# A helical minibinder against RecX

A phenylalanine in a loop is the only aromatic residue of this site on the regulatory protein RecX from Bacteroidales. Beside it lie an asparagine and a glutamine, and nearby runs a helix bearing alanines and arginines. The binder is an 83-residue minibinder that meets this surface with two helices. All structures and binding effects described here are computed, and none has been measured.

Target sequence: MEKINKREVSEADALRRLSALCARGEHSEGEVRQKMRQWGLDSEAQERIVKKLTDNQFVDNERYCRMFIADKLRFNQWGRRKIEQALQQKGIPRQTYQPMLSAIDTSTFADILRPLLEAKRKTIRAASPYEMKMKLARFAMSRGFETREINICIDDIDIDDDF

Starting binder: GNSEEEIIEFIEEIIEEVNKVTQRFRAQLQELREMMEELRRRGRRGGREEYIDLLFILKFPIARFRESLSELEDRIDEFLDQQ

Backbone model:
């Protein structure tokens, strides 16, 4: 009878634990692979487990993407680039996330950004309309928004009226 | 409306999809049963949490199966609305 040391988890135990983990909440393939590395599973066992988790729908890159994008738009007010970078870091293939992000209209991002810029405008000190526009654009870019929606929002805000 | 031939083709498509979803669900139940049998063979104290985990593992594919069937039912409703 073999003893499993605390650092190494058997393939059967890992599959059961990861299945339970994924049943309780959405997890990316990258998160699952990180757990298996921490448990000391070899690469062949990791690939077998990922295949079983995916075949059994416990892990689904498209489902994870849809949830993640919706959460970040609704609760974090991120622009497209920031969402894209985060999905890449979680190990989601570009072929999965890029079509979903591309399908979101620029107007959707503009609607999210506009109130953020209205609020930020009140705290920025600028000597000219040009300086204010540059600072707002820099702020928006830092949250992942792109030039198209930034320009729409800056035009809507009518910054020149402050000067 | 759709022709008789197009309706027959749609019915066959739906039947095939139901069969695929059902087969996947049955495979998941078989794997869960195997996990439970392995835990029972160990017969150890402290296994209660492992059996609770199996309930979560069972609940998940049940929910996915229900959602898959609901989506197929919606497709039938949409097809009927076009008639």
């Amino acid at each position: 009878m073999e003893k499993i040391n605390k650092r190494e988890v058997s393939e059967a135990d890992a599959l059961r634990r990861l299945s339970a983990l994924c049943a309780r909440g959405e997890h990316s393939e990258g998160e699952v692979r990180q757990k298996m590395r921490q448990w000391g599973l070899d690469s062949e066992a990791q690939e077998r487990i990922v295949k079983k988790l995916t075949d059994n729908q416990f892990v689904d890159n498209e489902r994870y993407c849809r949830m993640f994008i919706a959460d970040k738009l609704r609760f974090n007010q991120w622009g497209r680039r920031k969402i894209e970078q985060a999905l890449q870091q979680k190990g989601i293939p570009r072929q999965t996330y890029q079509p979903m992000l591309s399908a979101i209209d620029t107007s959707t991002f503009a609607d999210i950004l506009r109130p953020l810029l209205e609020a930020k405008r009140k705290t920025i000190r600028a000597a000219s309309p040009y300086e204010m526009k540059m600072k707002l654009a820099r702020f928006a870019m830092s949250r992942g928004f792109e030039t198209r929606e930034i320009n729409i929002c800056i035009d809507d805000i009518d910054i020149d009226d402050d000067f | 409306g759709n022709s008789e031939e197009e309706i027959i083709e749609f019915i066959e498509e739906i039947i095939e999809e139901v069969n695929k979803v059902t087969q996947r669900f049955r495979a998941q139940l078989q794997e869960l049963r195997e996990m439970m049998e392995e835990l029972r063979r160990r017969g150890r104290r402290g296994g209660r949490e492992e059996y609770i985990d199996l309930l979560f593992i069972l609940k998940f594919p049940i929910a996915r199966f229900r959602e898959s069937l609901s989506e197929l039912e919606d497709r039938i409703d949409e097809f009927l609305d076009q008639q």

At the start, the binder's first helix runs from the target's Q57 and N56 toward L15, R16 and D13. Its second helix follows the target's R16, S19, A20, A23 and R24 and reaches F58. Each mutant is compared with the working design, the best so far, and every substitution is in the binder.

## Around the target's N56, F58 and L15

Introduce E31→L in the first helix and what you get is a large improvement in predicted binding. The glutamate hydrogen-bonds to the target's N56, whereas the leucine packs against it. Elsewhere, binder Q28 gains a hydrogen bond to target Q57, and binder E38 settles against target A12. With the target's L15 and F58 nearby, a nonpolar side chain probably fits better than a carboxylate, which is costly to strip of water. L31 is carried forward.

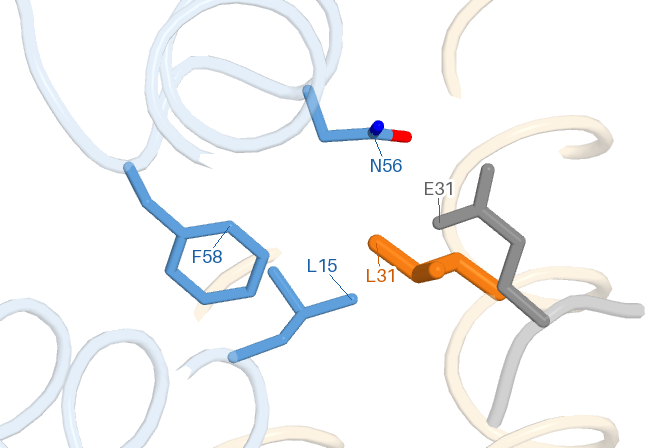
E31→L beside the target's L15, N56 and F58, with the old side chain gray, the new one orange and target residues blue. Throughout, dashed lines are the polar contacts of just the one model drawn; the description keeps to bonds found in a majority of the models.

The predicted verdict on P61→V, in the second helix, is improved binding. The proline makes no lasting contact, while the valine rests against the target's F58. The gain may come from that hydrophobic contact, from restoring the backbone hydrogen bond that proline denies a helix, or from both. V61 joins the working design.

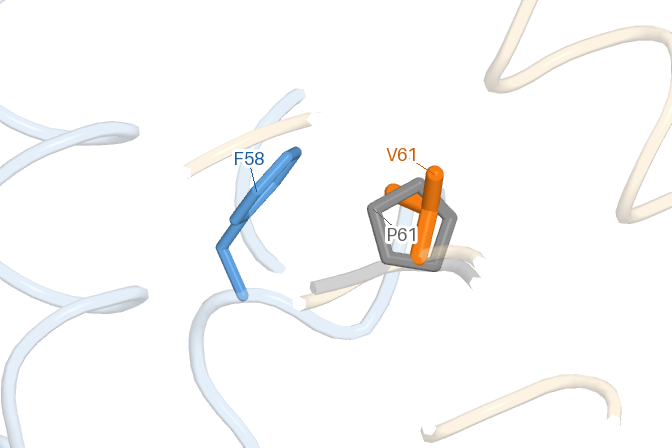
P61→V with the target's F58.

With M35→Q, in the first helix, predicted binding moves downward. The methionine lies against the target's L15 and R16, but the glutamine keeps only R16. Binder L31 also loses target N56, binder V61 loses target F58, and binder E38 comes near the like-charged target D13. In this pose, the amide seems to give up nonpolar packing without finding a hydrogen bond in return. The working design keeps M35.

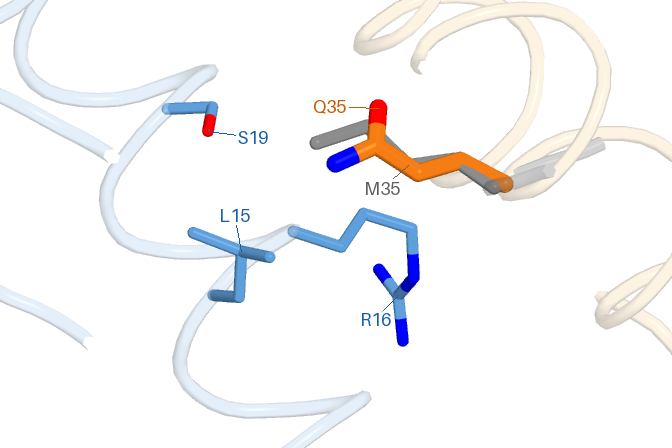
M35→Q with the target's L15, R16 and S19.

## Along the target's R16 and R24

Introduce L54→Y in the second helix and the prediction shows no real shift in binding. Both side chains pack against the target's R16. Around them, binder D53 gains a salt bridge to that arginine and binder L39 loses touch with it, while binder R42 moves away from it and hydrogen-bonds to target S10. These exchanges appear to balance, and L54 stays.

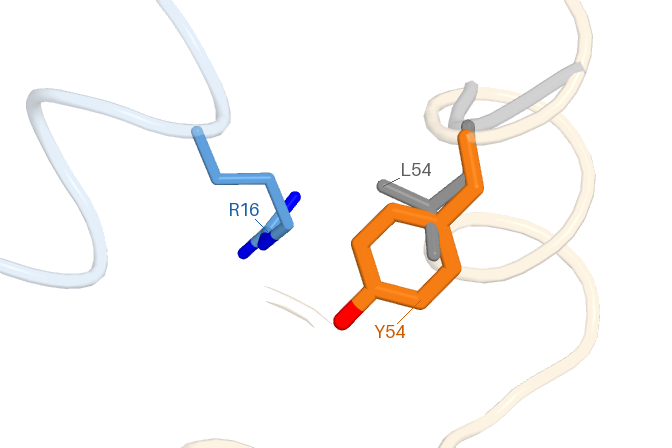
L54→Y against the target's R16.

For R42→Y together with D53→N, the computed verdict is steady binding. In the first helix, R42 forms a salt bridge with target D13 but sits near the positive target R16; the tyrosine has no persistent contact. In the second helix, the asparagine keeps the aspartate's packing on target A20 and replaces its salt bridge to target R24 with a hydrogen bond. Neither salt bridge looks essential, although opposing effects could be hidden in the pair. Neither substitution is kept.

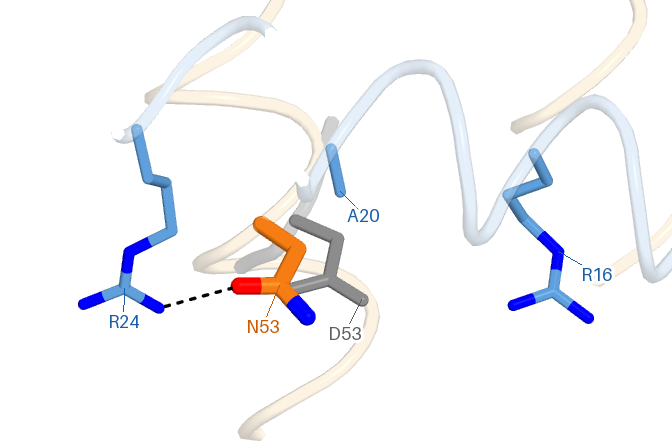
D53→N with the target's R16, A20 and R24.

## The loop at the target's Q57 and F58

V61→K sends predicted binding sharply downward. The lysine still touches the target's F58 and adds hydrogen bonds to the side chain and backbone of target N56, while binder R24 loses its hydrogen bond to target Q57. The likely trouble is a charged group drawn into a partly buried spot, where the new bonds do not repay the loss of water. V61 remains.

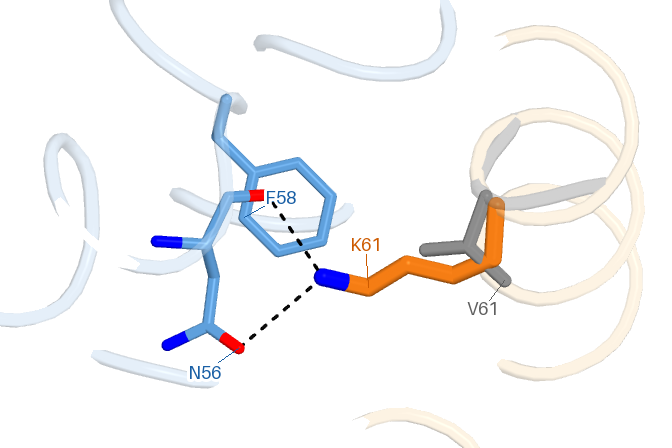
V61→K with the target's N56 and F58.

Introduce S68→A, farther along the second helix, and expected binding is about the same. The serine only grazes the target's Q57, and the alanine makes no regular contact, so there is apparently little to lose. S68 is retained.

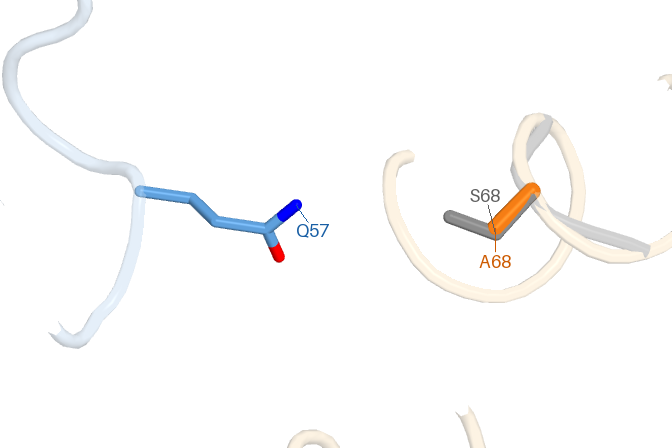
S68→A near the target's Q57.

The modelled verdict on Q28→G, in the first helix, is steady binding. The glutamine packs on target N56 and hydrogen-bonds to its backbone and to target Q57. Glycine offers only a backbone hydrogen bond to N56. Binder R24 also parts from target Q57, and binder V61 from target F58. The contacts do not explain why these losses cost so little. The working design keeps Q28.

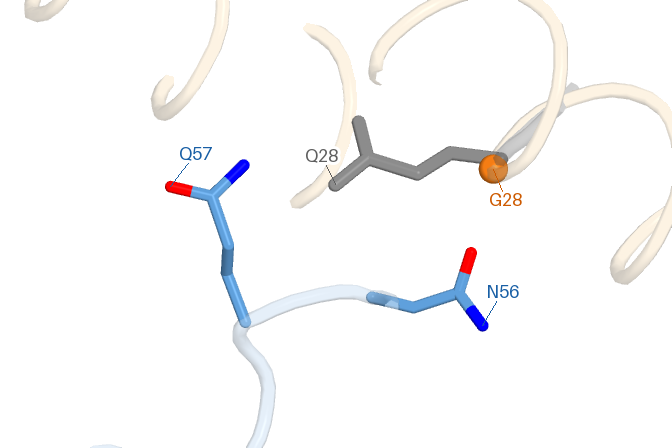
Q28→G with the target's N56 and Q57.

R64→W, in the second helix, moves predicted binding neither up nor down. The arginine packs on the target's Q57 and R63, placing two positive charges close together. Tryptophan removes that pairing and keeps the Q57 contact. Binder D53 gains a salt bridge to target R16, but binder R24 loses its hold on target Q57, which may offset any benefit. R64 stays.

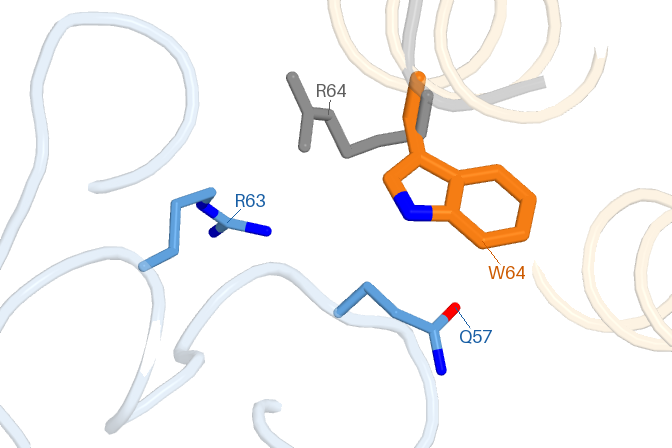
R64→W with the target's Q57 and R63.

## The target helix from D13 to R24

Introduce R42→H and you get essentially no shift in computed binding. Like the earlier tyrosine, histidine makes no stable contact, giving up both the salt bridge to target D13 and the proximity to target R16. Attraction and repulsion plausibly cancel for the arginine here. R42 is left in place.

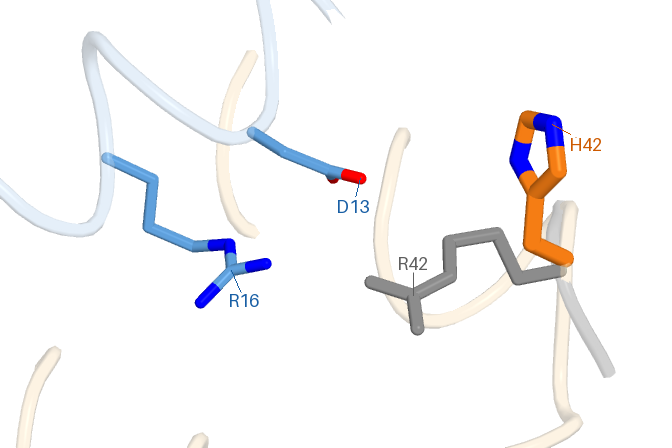
R42→H near the target's D13 and R16.

For F56→W, in the second helix, the predicted verdict is unchanged binding. Either ring lies against the target's R24, and binder D53 picks up a salt bridge to target R16. The larger aromatic surface seems to add nothing useful, and the mutant is set aside.

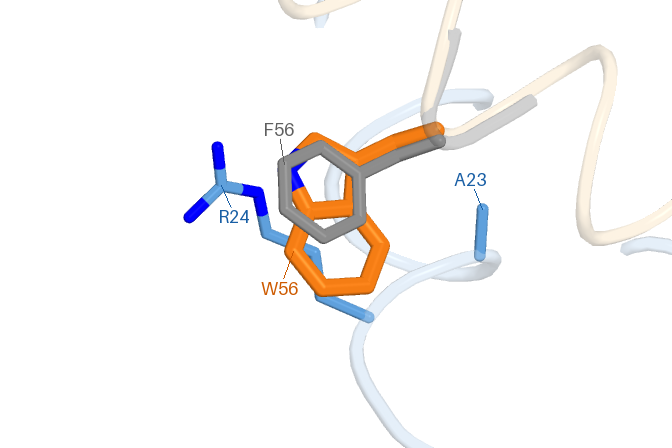
F56→W with the target's A23 and R24.

With F56→A and I57→V together, predicted binding stays level. Alanine still touches the target's R24, and valine preserves the isoleucine's contacts with target S19, A20 and F58. Taken with the tryptophan mutant, this suggests that size at binder position 56 matters little. The working design keeps F56 and I57.

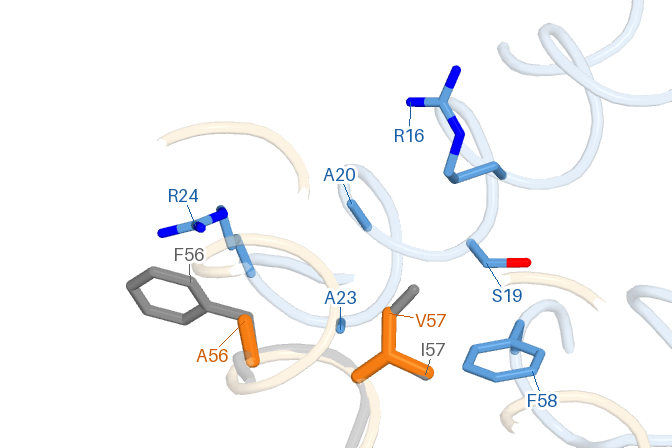
F56→A and I57→V with the target's R16, S19, A20, A23, R24 and F58.

Introduce M35→Q together with F60→D and the result is an improvement in predicted binding. The pose shifts. In the second helix, F60 packs on the target's A23, Q57 and F58, while the aspartate touches only A23. Q35 now keeps the methionine's contact with target L15 and hydrogen-bonds to target S19 and the backbone of target R16. Binder A27 meets target N56 as binder Q28 leaves it, and binder R24 loses its hydrogen bond to target Q57 and lies against the like-charged target R63.

M35→Q alone is predicted to weaken this same working design, so its effect depends on position 60. Removing the bulky ring may let the helices reseat so that the amide finds partners. F60→D is never tested alone, so the gain belongs to the pair. Both substitutions are carried forward.

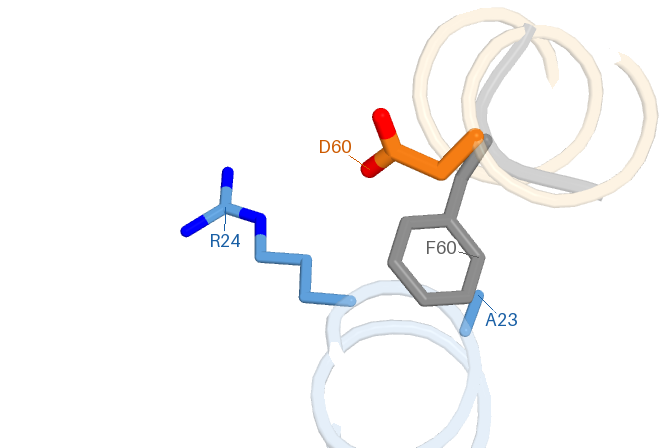
F60→D with the target's A23 and R24, the old binder laid onto the new pose.

## The rim of the interface

The computed verdict on R64→A is steady binding. In the shifted pose, the arginine only brushes the target's A23 and E26, and the alanine only brushes A23. The long side chain seems to contribute little, and the substitution is not adopted.

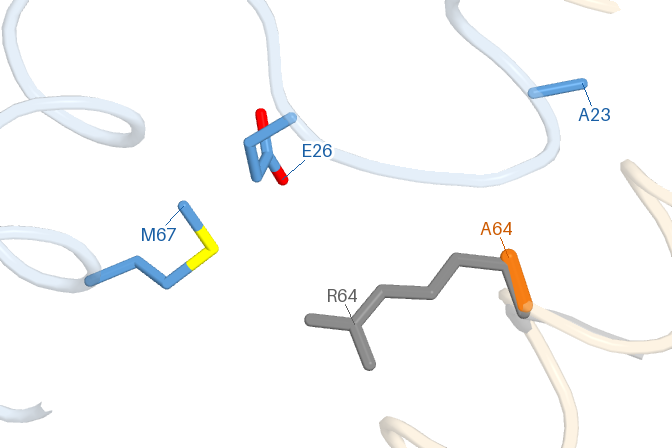
R64→A with the target's A23, E26 and M67.

G46→A, in the loop between the binder's helices, leaves predicted binding about where it is. Neither residue makes sustained contact with the target, and the loop appears to tolerate the added methyl group. G46 stays.

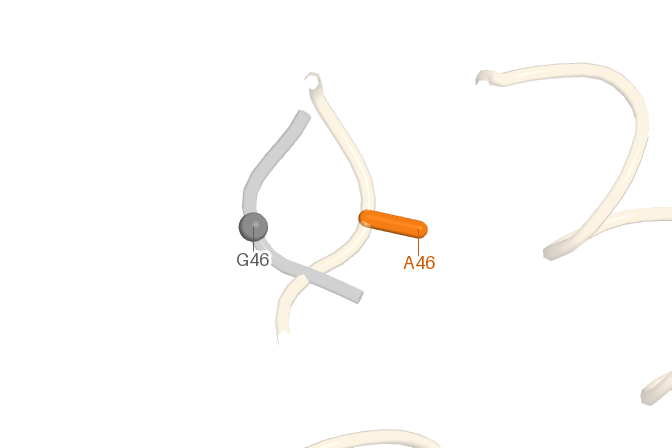
G46→A, with no target residue close enough to be drawn.

Introduce Q23→K and Q30→S in the first helix and modelled binding hardly shifts. Before and after, position 23 only skims target Q57 and position 30 only skims target N56. Binder E34 gains a salt bridge to target K52, which may be too exposed to water to matter. Neither substitution is kept.

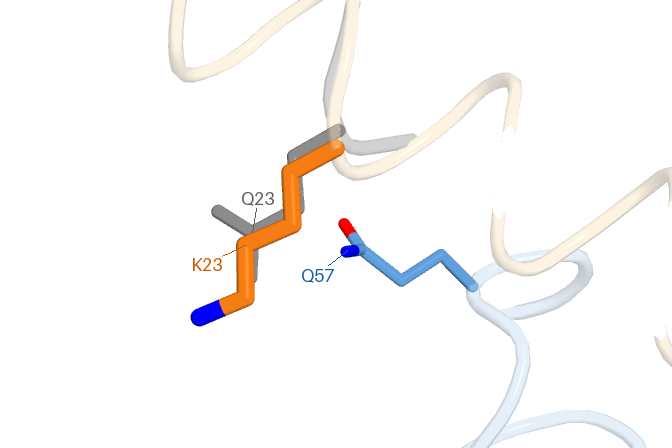
Q23→K near the target's Q57.

For E50→T, in the second helix, the predicted verdict is little change in binding. Threonine keeps the packing on target R16 and removes a negative charge near target D13, but binder D53 stops packing on R16. Small effects may cancel here, and E50 remains.

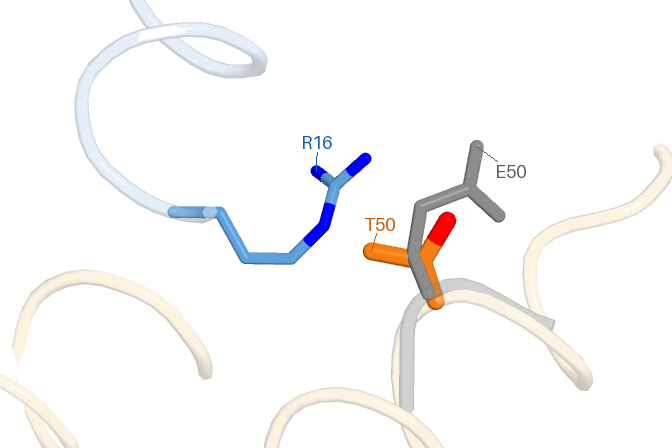
E50→T against the target's R16.

## The whole interface

The best design carries E31→L, M35→Q, F60→D and P61→V. It is predicted to bind far better than the starting binder, and its interface is modelled with confidence.

Final binder: GNSEEEIIEFIEEIIEEVNKVTQRFRAQLQLLREQMEELRRRGRRGGREEYIDLLFILKDVIARFRESLSELEDRIDEFLDQQ

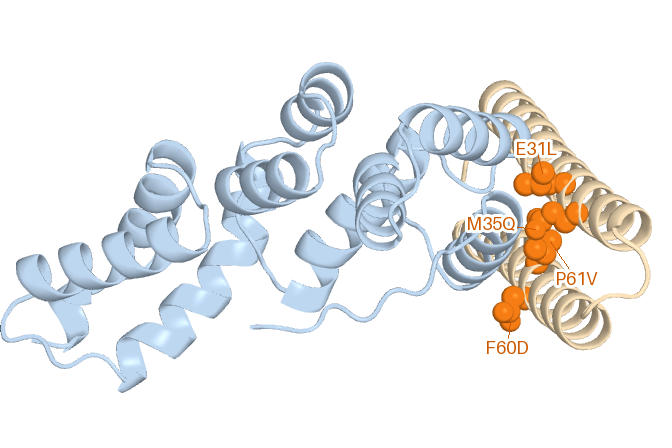
The final complex, with the target pale blue, the binder pale orange and the side chains that differ from the start as orange spheres.

The predictions favor nonpolar side chains around the target's F58. Binder L31 packs on target L15, K52, N56 and F58, and binder L32 and V61 also lie against that ring. Leucine at 31 and valine at 61 are the best-supported choices. Avoid glutamate at 31 and lysine or proline at 61; the charged residues are predicted to do worse despite their hydrogen bonds to target N56.

Along the target helix, binder I57 covers R16, S19 and A20, while binder E50, D53 and L54 surround R16, with D53 forming a salt bridge. The predictions favor glutamine at 35, bonded to target S19 and the R16 backbone, when it comes with aspartate at 60. With phenylalanine at 60, they prefer methionine. Larger rings at binder positions 54 and 56, and the substitutions tried at 23, 30, 42, 46, 50, 64 and 68, offer no clear predicted gain.